The target is subunit F of the V-type ATP synthase from a Thermoprotei archaeon. Its binding site is a largely hydrophobic surface formed by several strands and the helices and loops around them.

Target sequence: MLVDMLASLAGKFKNKLYSIMAGGILKVVFIGDKDTVTAFRLIGIEGIVVNSPSEMESRLSEVIRERKDVGLILLSDYYATDLMERINELRLKFAIPAITIVPSRRSRGEFKVDYKEVIKSALGLKV

We start from a four-helix minibinder of 76 residues: SEEQEEEAREEIASLSPEQKIQLERNLTPNELPEEIIERIREAAGEDEENREYYLRVLDYFEARSKVRELLREEEN

Folding the sequences together gives this model.
């Protein structure tokens, strides 16, 4: 119990630190398909365009290794769903940067996001 | 909605312990930095061409937060 509470507090503190530092010190980078990168560039987020899952993996690894000024990487789900095992490895290996997958513009959702779709997507089901 | 939440609770309750761990891992972090959220909100109001996409991104992160909340309920 106490150890679990301390681990939870440490995780929340780390996330708050990233938010504060991203606003002033650490940057956010988006990696994904051109259409989605364009939308994030319009709101001032640095974007790296990739054209395949293997290219996404390569650029993701490169950013983690070479960009010490990046605290958060956003990945388009268009390619990231093929990389879930690798992404999970990186999340366990590196506390910084955080890695978050976002829906792409190429996924045409006409409806509001469904909680069951969130669950299935996060588990890699029904791709 | 309340119906959607109940369906999600049932789905989460049916998951194996390993699936619940994987779900929590993939929902962490479940939030974007506040500054980025505000930029997306502002763009959704000003950029008609991309408005629907930006709103979908906001809805997605709201849903992630809710699913994580429901997962924590199940684990208690």
């Amino acid at each position: 119990m106490l150890v679990d509470m301390l681990a939870s507090l440490a995780g929340k503190f780390k996330n708050k630190l990233y938010s504060i530092m991203a606003g002033g010190i650490l940057k956010v980078v988006f990696i994904g398909d051109k259409d989605t990168v364009t939308a994030f560039r319009l709101i001032g987020i640095e974007g790296i365009v990739v054209n395949s899952p293997s290219e996404m993996e390569s650029r993701l690894s490169e950013v983690i290794r070479e960009r010490k000024d990046v605290g958060l990487i956003l990945l388009s789900d268009y390619y990231a769903t093929d990389l879930m095992e690798r992404i999970n490895e990186l999340r366990l290996k590196f506390a910084i940067p955080a890695i978050t997958i976002v829906p792409s513009r190429r996924s045409r959702g006409e409806f509001k996001v469904d909680y069951k779709e969130v669950i299935k997507s996060a588990l890699g089901l029904k791709v | 909605s309340e119906e959607q939440e109940e369906e999600a609770r049932e789905e989460i309750a049916s998951l194996s312990p390993e699936q619940k761990i994987q779900l929590e891992r993939n929902l962490t972090p479940n939030e974007l930095p506040e500054e980025i959220i505000e930029r997306i909100r502002e763009a959704a109001g000003e950029d008609e061409e991309n408005r629907e996409y930006y709103l979908r991104v906001l809805d997605y992160f709201e849903a992630r937060s809710k699913v994580r909340e429901l997962l924590r309920e199940e684990e208690n």

Binder helices 1 and 2 lie against the target helix running from Tyr115 to Leu123. Helix 3 covers target Val28, Ile43 and Leu74, and helix 4 stretches from target Ala39 past Pro103 to Tyr115. All structures and binding changes here are computed, not measured. Each round mutates the parent sequence, the best binder so far.

In round 1, the I12R/L23M/Y54F variant is predicted to bind about as strongly as the parent sequence. Binder Arg12 gives up target Ile119, and Met23 moves to target Ala122 and Leu123. Lacking a hydroxyl, Phe54 loses the hydrogen bond to the backbone of target Ala39 but still packs there, which suggests that the bond is dispensable.

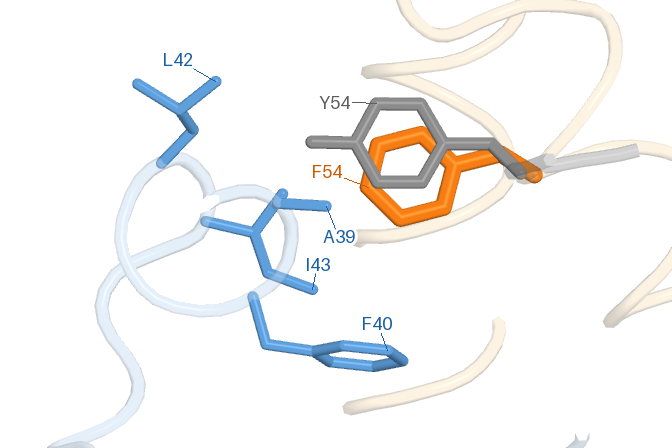
Y54F, with the old side chain gray, the new one orange, and target Ala39, Phe40 and Ile43 blue. These views use one predicted model apiece and draw its polar contacts as dashes; only those that persist from model to model count as bonds in the text.

In round 2, introducing Q19R/I36F/R39K has no appreciable effect on modelled binding. Binder Arg19 settles against target Leu123, and Phe36 covers target Val28 and Ile45 as isoleucine does. Lys39 stays on target Ile43 without arginine's hydrogen bond.

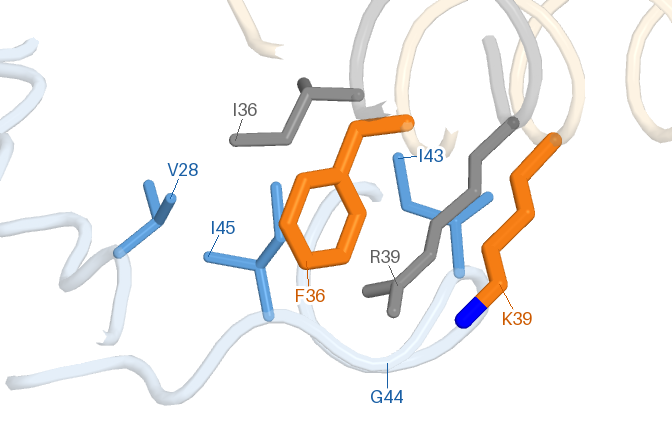
I36F and R39K beside target Val28, Ile43 and Ile45.

The short version for R64H, round 3: better predicted binding. Binder Arg64 only grazes target Thr100, Ile101 and Val118, whereas histidine rests on Val118. A compact, mostly neutral ring probably suits this nonpolar spot better than a long cation. The backbone of binder Glu31 also gains a hydrogen bond to target Thr100. R64H joins the parent sequence.

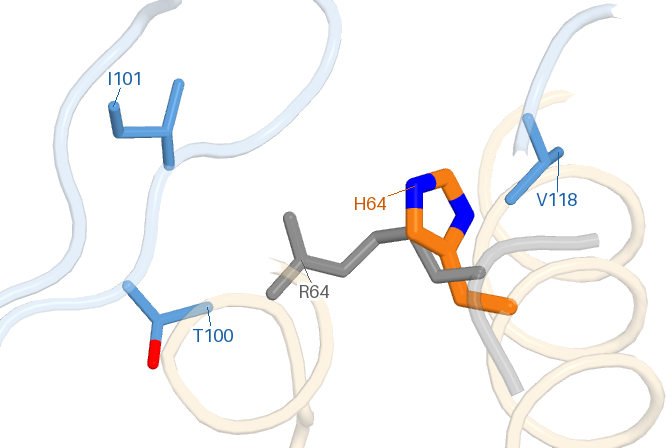
R64H beside target Thr100, Ile101 and Val118.

In round 4, E5Q/A8I/K66Y has a neutral influence on computed binding. Binder Gln5 lets go of target Tyr115, while Ile8 and Tyr66 keep the contacts their predecessors make with it. Extra bulk around this ring brings no evident gain.

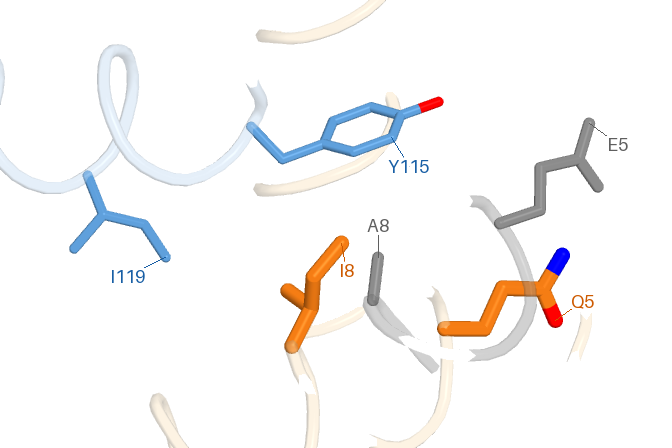
A8I and E5Q near target Tyr115 and Ile119.

Round 5's N30V variant seems, in the model, to bind about as well as the parent sequence. Binder Asn30 merely brushes target Arg91, Thr100 and Ile101, and valine finds no lasting partner, so little is at stake.

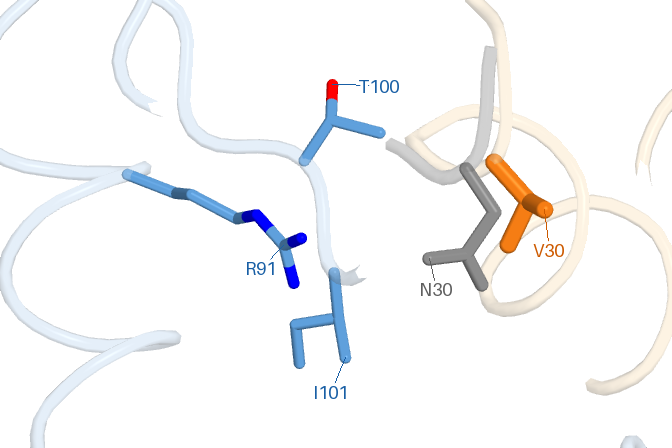
N30V near target Arg91, Thr100 and Ile101.

Introduced in round 6, L27I/L32K/Y53D severely impairs predicted binding. Binder Tyr53 lies against target Ala39, Phe40, Ser104 and Arg105 and hydrogen-bonds to the backbone of Pro103. Aspartate keeps only Arg105, forming a salt bridge. Binder Lys32 loses target Leu74, Ile27 remains marginal, and the binder shifts. The charge pair apparently cannot repay the lost packing.

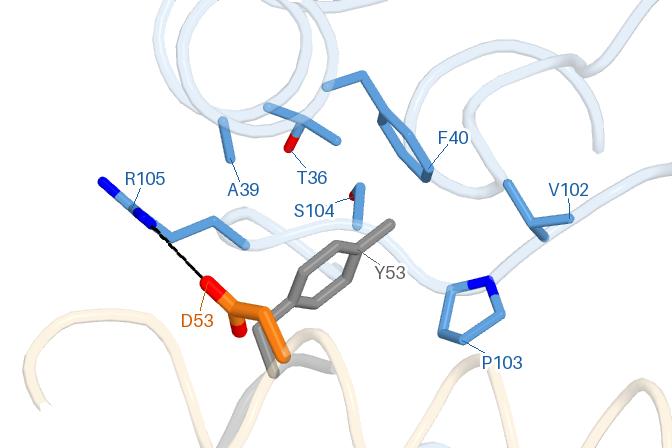
Y53D among target Ala39, Phe40, Pro103 and Arg105.

Round 7 concerns E31H/Y54W/A63S, and predicted binding worsens. Binder His31 trades a backbone hydrogen bond with target Thr100 for a bond to Asn15, and Ser63 loses target Val113. Trp54 adds target Phe40 but drops the hydrogen bond to Ala39. Round 1 tolerates that loss, so the larger ring or the other mutations may be responsible.

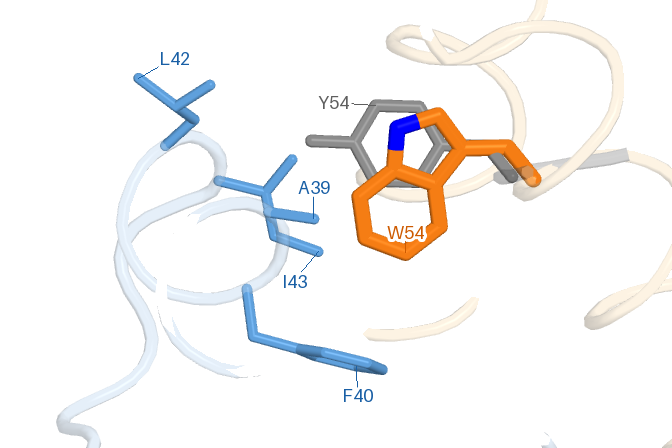
Y54W beside target Ala39, Phe40 and Ile43.

For E5N in round 8, the prediction is brief: likely no change. The shorter asparagine hardly reaches target Tyr115, suggesting that binder Glu5 contributes little there.

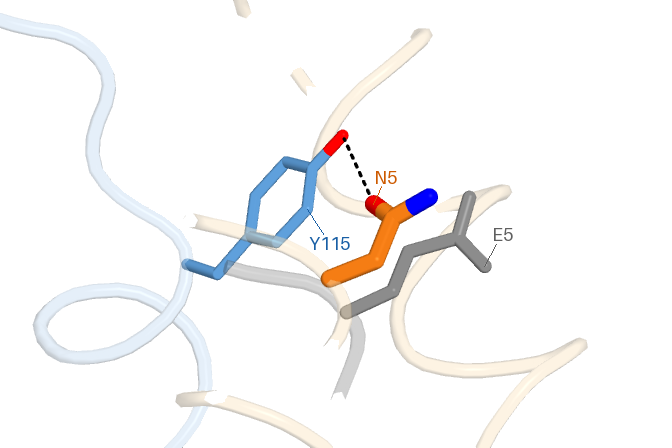
E5N near target Tyr115.

In round 9, L27Y/I40K/Y53Q strongly disfavors modelled binding. The variant cannot be placed reliably on the target, so its contacts are unknown. In the parent sequence, Ile40 and Tyr53 both touch target Phe40, and making both polar plausibly undoes that hydrophobic cluster, though binder Tyr27 may also interfere.

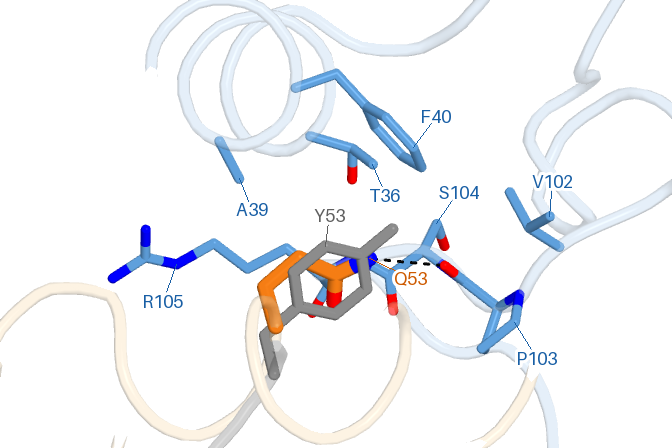
Y53Q with target Ala39, Phe40, Pro103 and Arg105.

The I12S/R39K/V57F variant of round 10 is predicted to bind far less strongly than the parent sequence. Binder Ser12 loses target Ile119, while Lys39 keeps target Ile43. Phe57 reaches target Phe40 as well as Val102, yet contacts with target Leu74, Arg91 and Thr100 vanish. Earlier rounds tolerate R39K and the lost contact at position 12, so the bulky Phe57 may be wedging the surfaces apart.

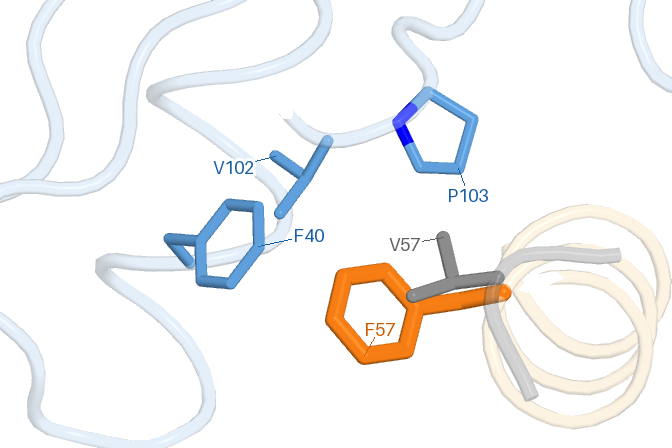
V57F beside target Phe40, Val102 and Pro103.

In round 11, introducing I12M/L15I/R56G leaves computed binding about the same. Binder Met12 and Ile15 preserve the hydrophobic contacts with target Ile119 and Leu123. Gly56 largely gives up arginine's contact with target Phe111, at no evident net cost.

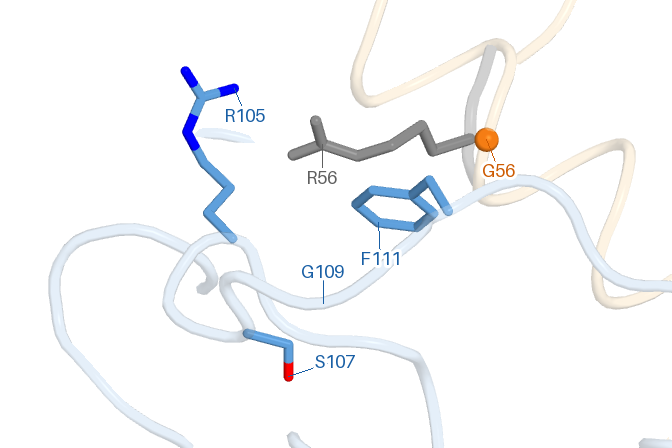
R56G near target Arg105, Gly109 and Phe111.

Round 12 turns to E5L/N30D/R72P, and modelled binding worsens. Binder Leu5 still meets target Tyr115, Asp30 stays peripheral, and position 72 has no stable partner before or after. Proline may disturb helix 4, and binder Ala8 and Glu11 lose target Tyr115 and Ile119, but the contacts single out no cause.

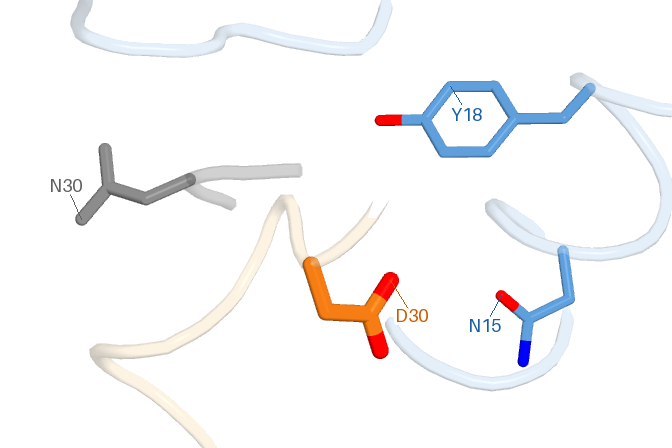
N30D near target Asn15 and Tyr18, with the old binder laid onto the new pose.

The short version for Q22V/A43V/Y54A, round 13: weaker expected binding. Binder Ala54 no longer reaches target Ala39 or Ile43, and Val43 only skims that patch. Val22 keeps target Leu123 but loses the hydrogen bond to its backbone, and the binder shifts. Set against round 1, this suggests that the ring at position 54 matters more than its hydroxyl.

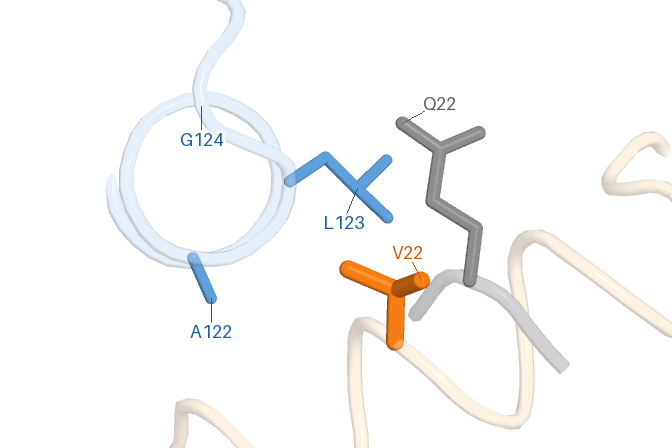
Q22V beside target Ala122, Leu123 and Gly124.

In round 14, N30E/L32H/Y60L favors binding in the model. The binder repositions, and its Leu60 meets target Val102, Phe111 and Val113, where tyrosine rests on Pro103. Binder His32 exchanges target Leu74 for Leu26, Val28 and Leu72, while Glu30 only grazes target Asn15. A better fit to these two hydrophobic patches is a plausible reason, although the mutations are not separated here. All three enter the parent sequence.

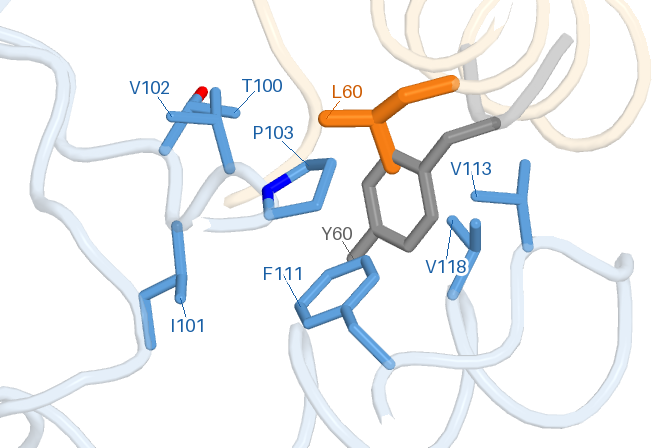
Y60L among target Val102, Pro103, Phe111 and Val113.

Round 15's I21E/E31P/R39K variant appears to match the new parent sequence in predicted binding. Binder Glu21 loosens from target Ala7, Pro31 gains target Ser19, and Lys39 stays at the fringe of target Ile43. These small changes may cancel.

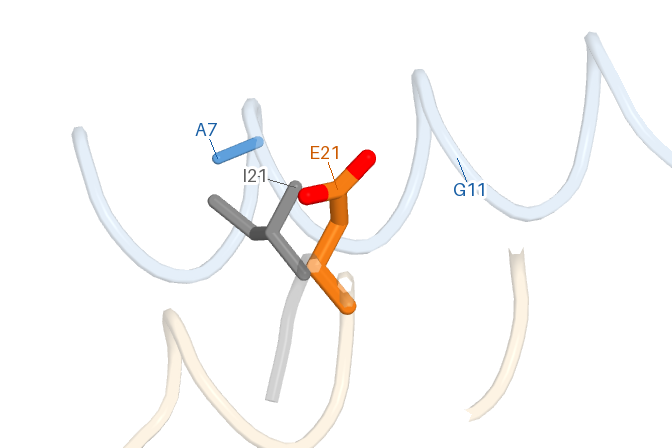
I21E near target Ala7 and Gly11.

Introduced alone in round 16, L60F greatly impairs computed binding. The ring keeps target Val102 but leaves Phe111 and Val113 for Thr100, Ile101 and Pro103, and binder Thr28 loses its hydrogen bond to target Thr100. Together with round 14, this suggests that branched leucine fits here better than a flat aromatic ring. Shape seems to count as well as hydrophobicity.

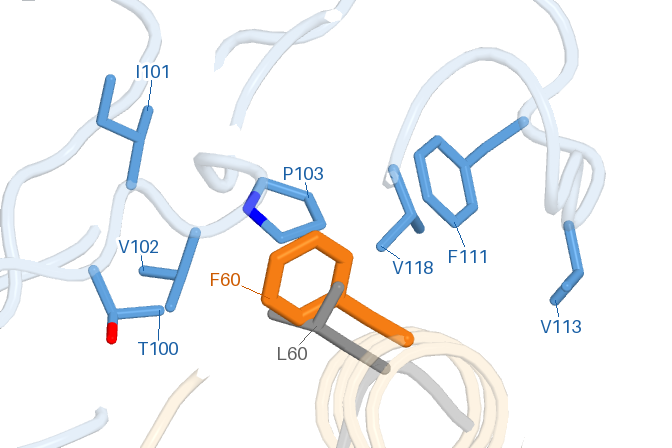
L60F among target Thr100, Val102, Phe111 and Val113.

Round 17 examines E11F, and predicted binding holds. Binder Phe11 keeps target Ile119 and adds Lys116 and Lys120. Touching more residues need not help, perhaps because flexible lysines offer a ring little shelter.

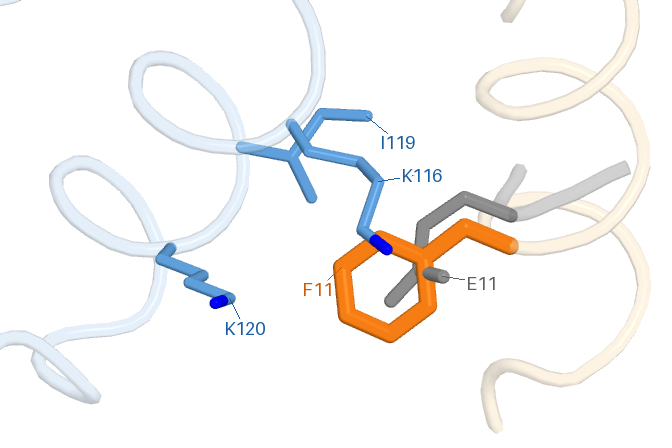
E11F beside target Lys116, Ile119 and Lys120.

For P29I/E31Y/I36H in round 18, the prediction in short is much weaker binding. Binder Ile29 loses proline's contacts with target Tyr18 and Ala98, while Tyr31 reaches target Asn15, Gly71 and Ala98. His36 loses target Ile45, and binder His32 comes off target Leu26 and Val28. The new tyrosine contacts apparently cannot offset this loss of packing.

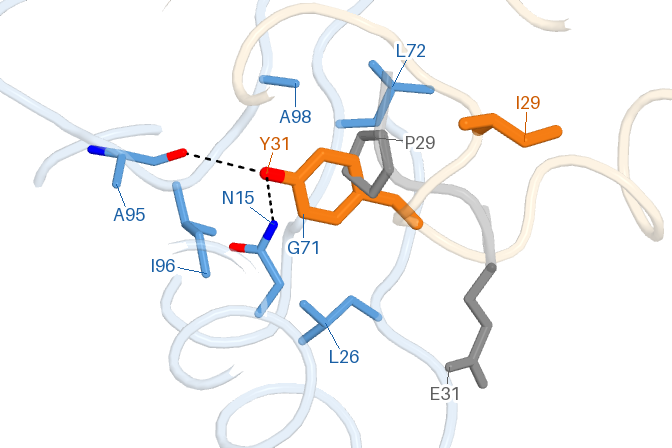
E31Y and P29I near target Asn15, Gly71 and Ala98.

In round 19, I21E alone is neutral for modelled binding. Glutamate abandons the contact of binder Ile21 with target Ala7, which, as in round 15, seems expendable.

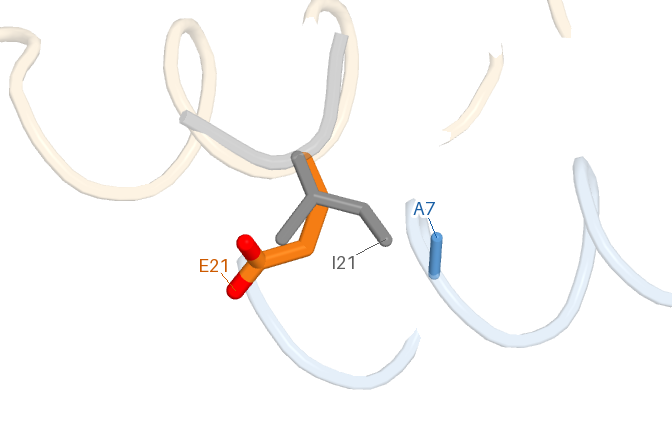
I21E near target Ala7.

The best design carries N30E/L32H/Y60L/R64H and is predicted to bind far better than the starting binder.

Its sequence is: SEEQEEEAREEIASLSPEQKIQLERNLTPEEHPEEIIERIREAAGEDEENREYYLRVLDLFEAHSKVRELLREEEN

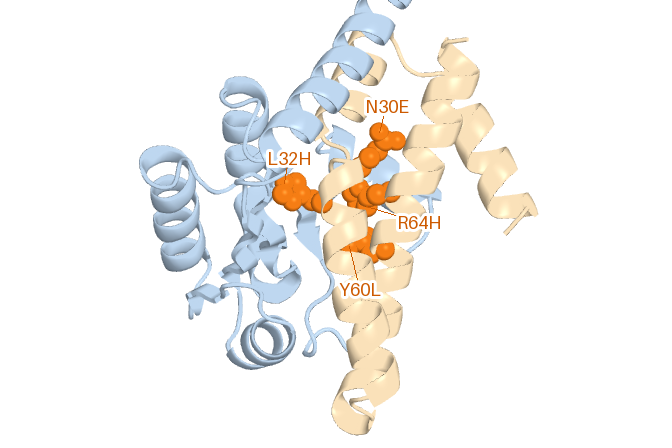
The final complex, with the target pale blue, the binder pale orange and the side chains that differ from the start as orange spheres.

The predictions favor an interface built around binder helix 4. It wants tyrosine at 53 between target Phe40 and Pro103, tyrosine or phenylalanine at 54 against target Ala39 and Ile43, and a small hydrophobic residue at 57. Single mutations give the clearest support to leucine at 60, against target Val102, Phe111 and Val113, and to histidine at 64, against target Val118. Grouped mutations also point to binder Pro29, His32 and a hydrophobic residue at 36 for covering the target's strands, whereas binder positions 5, 11 and 21 tolerate change.

The predictions disfavor phenylalanine at binder position 60. With less certainty, because these mutations come in groups, they also disfavor replacing the ring at 53 with a polar side chain, alanine or tryptophan at 54, extra bulk at 57, and lysine at 32 or 40, where the binder faces hydrophobic target surface.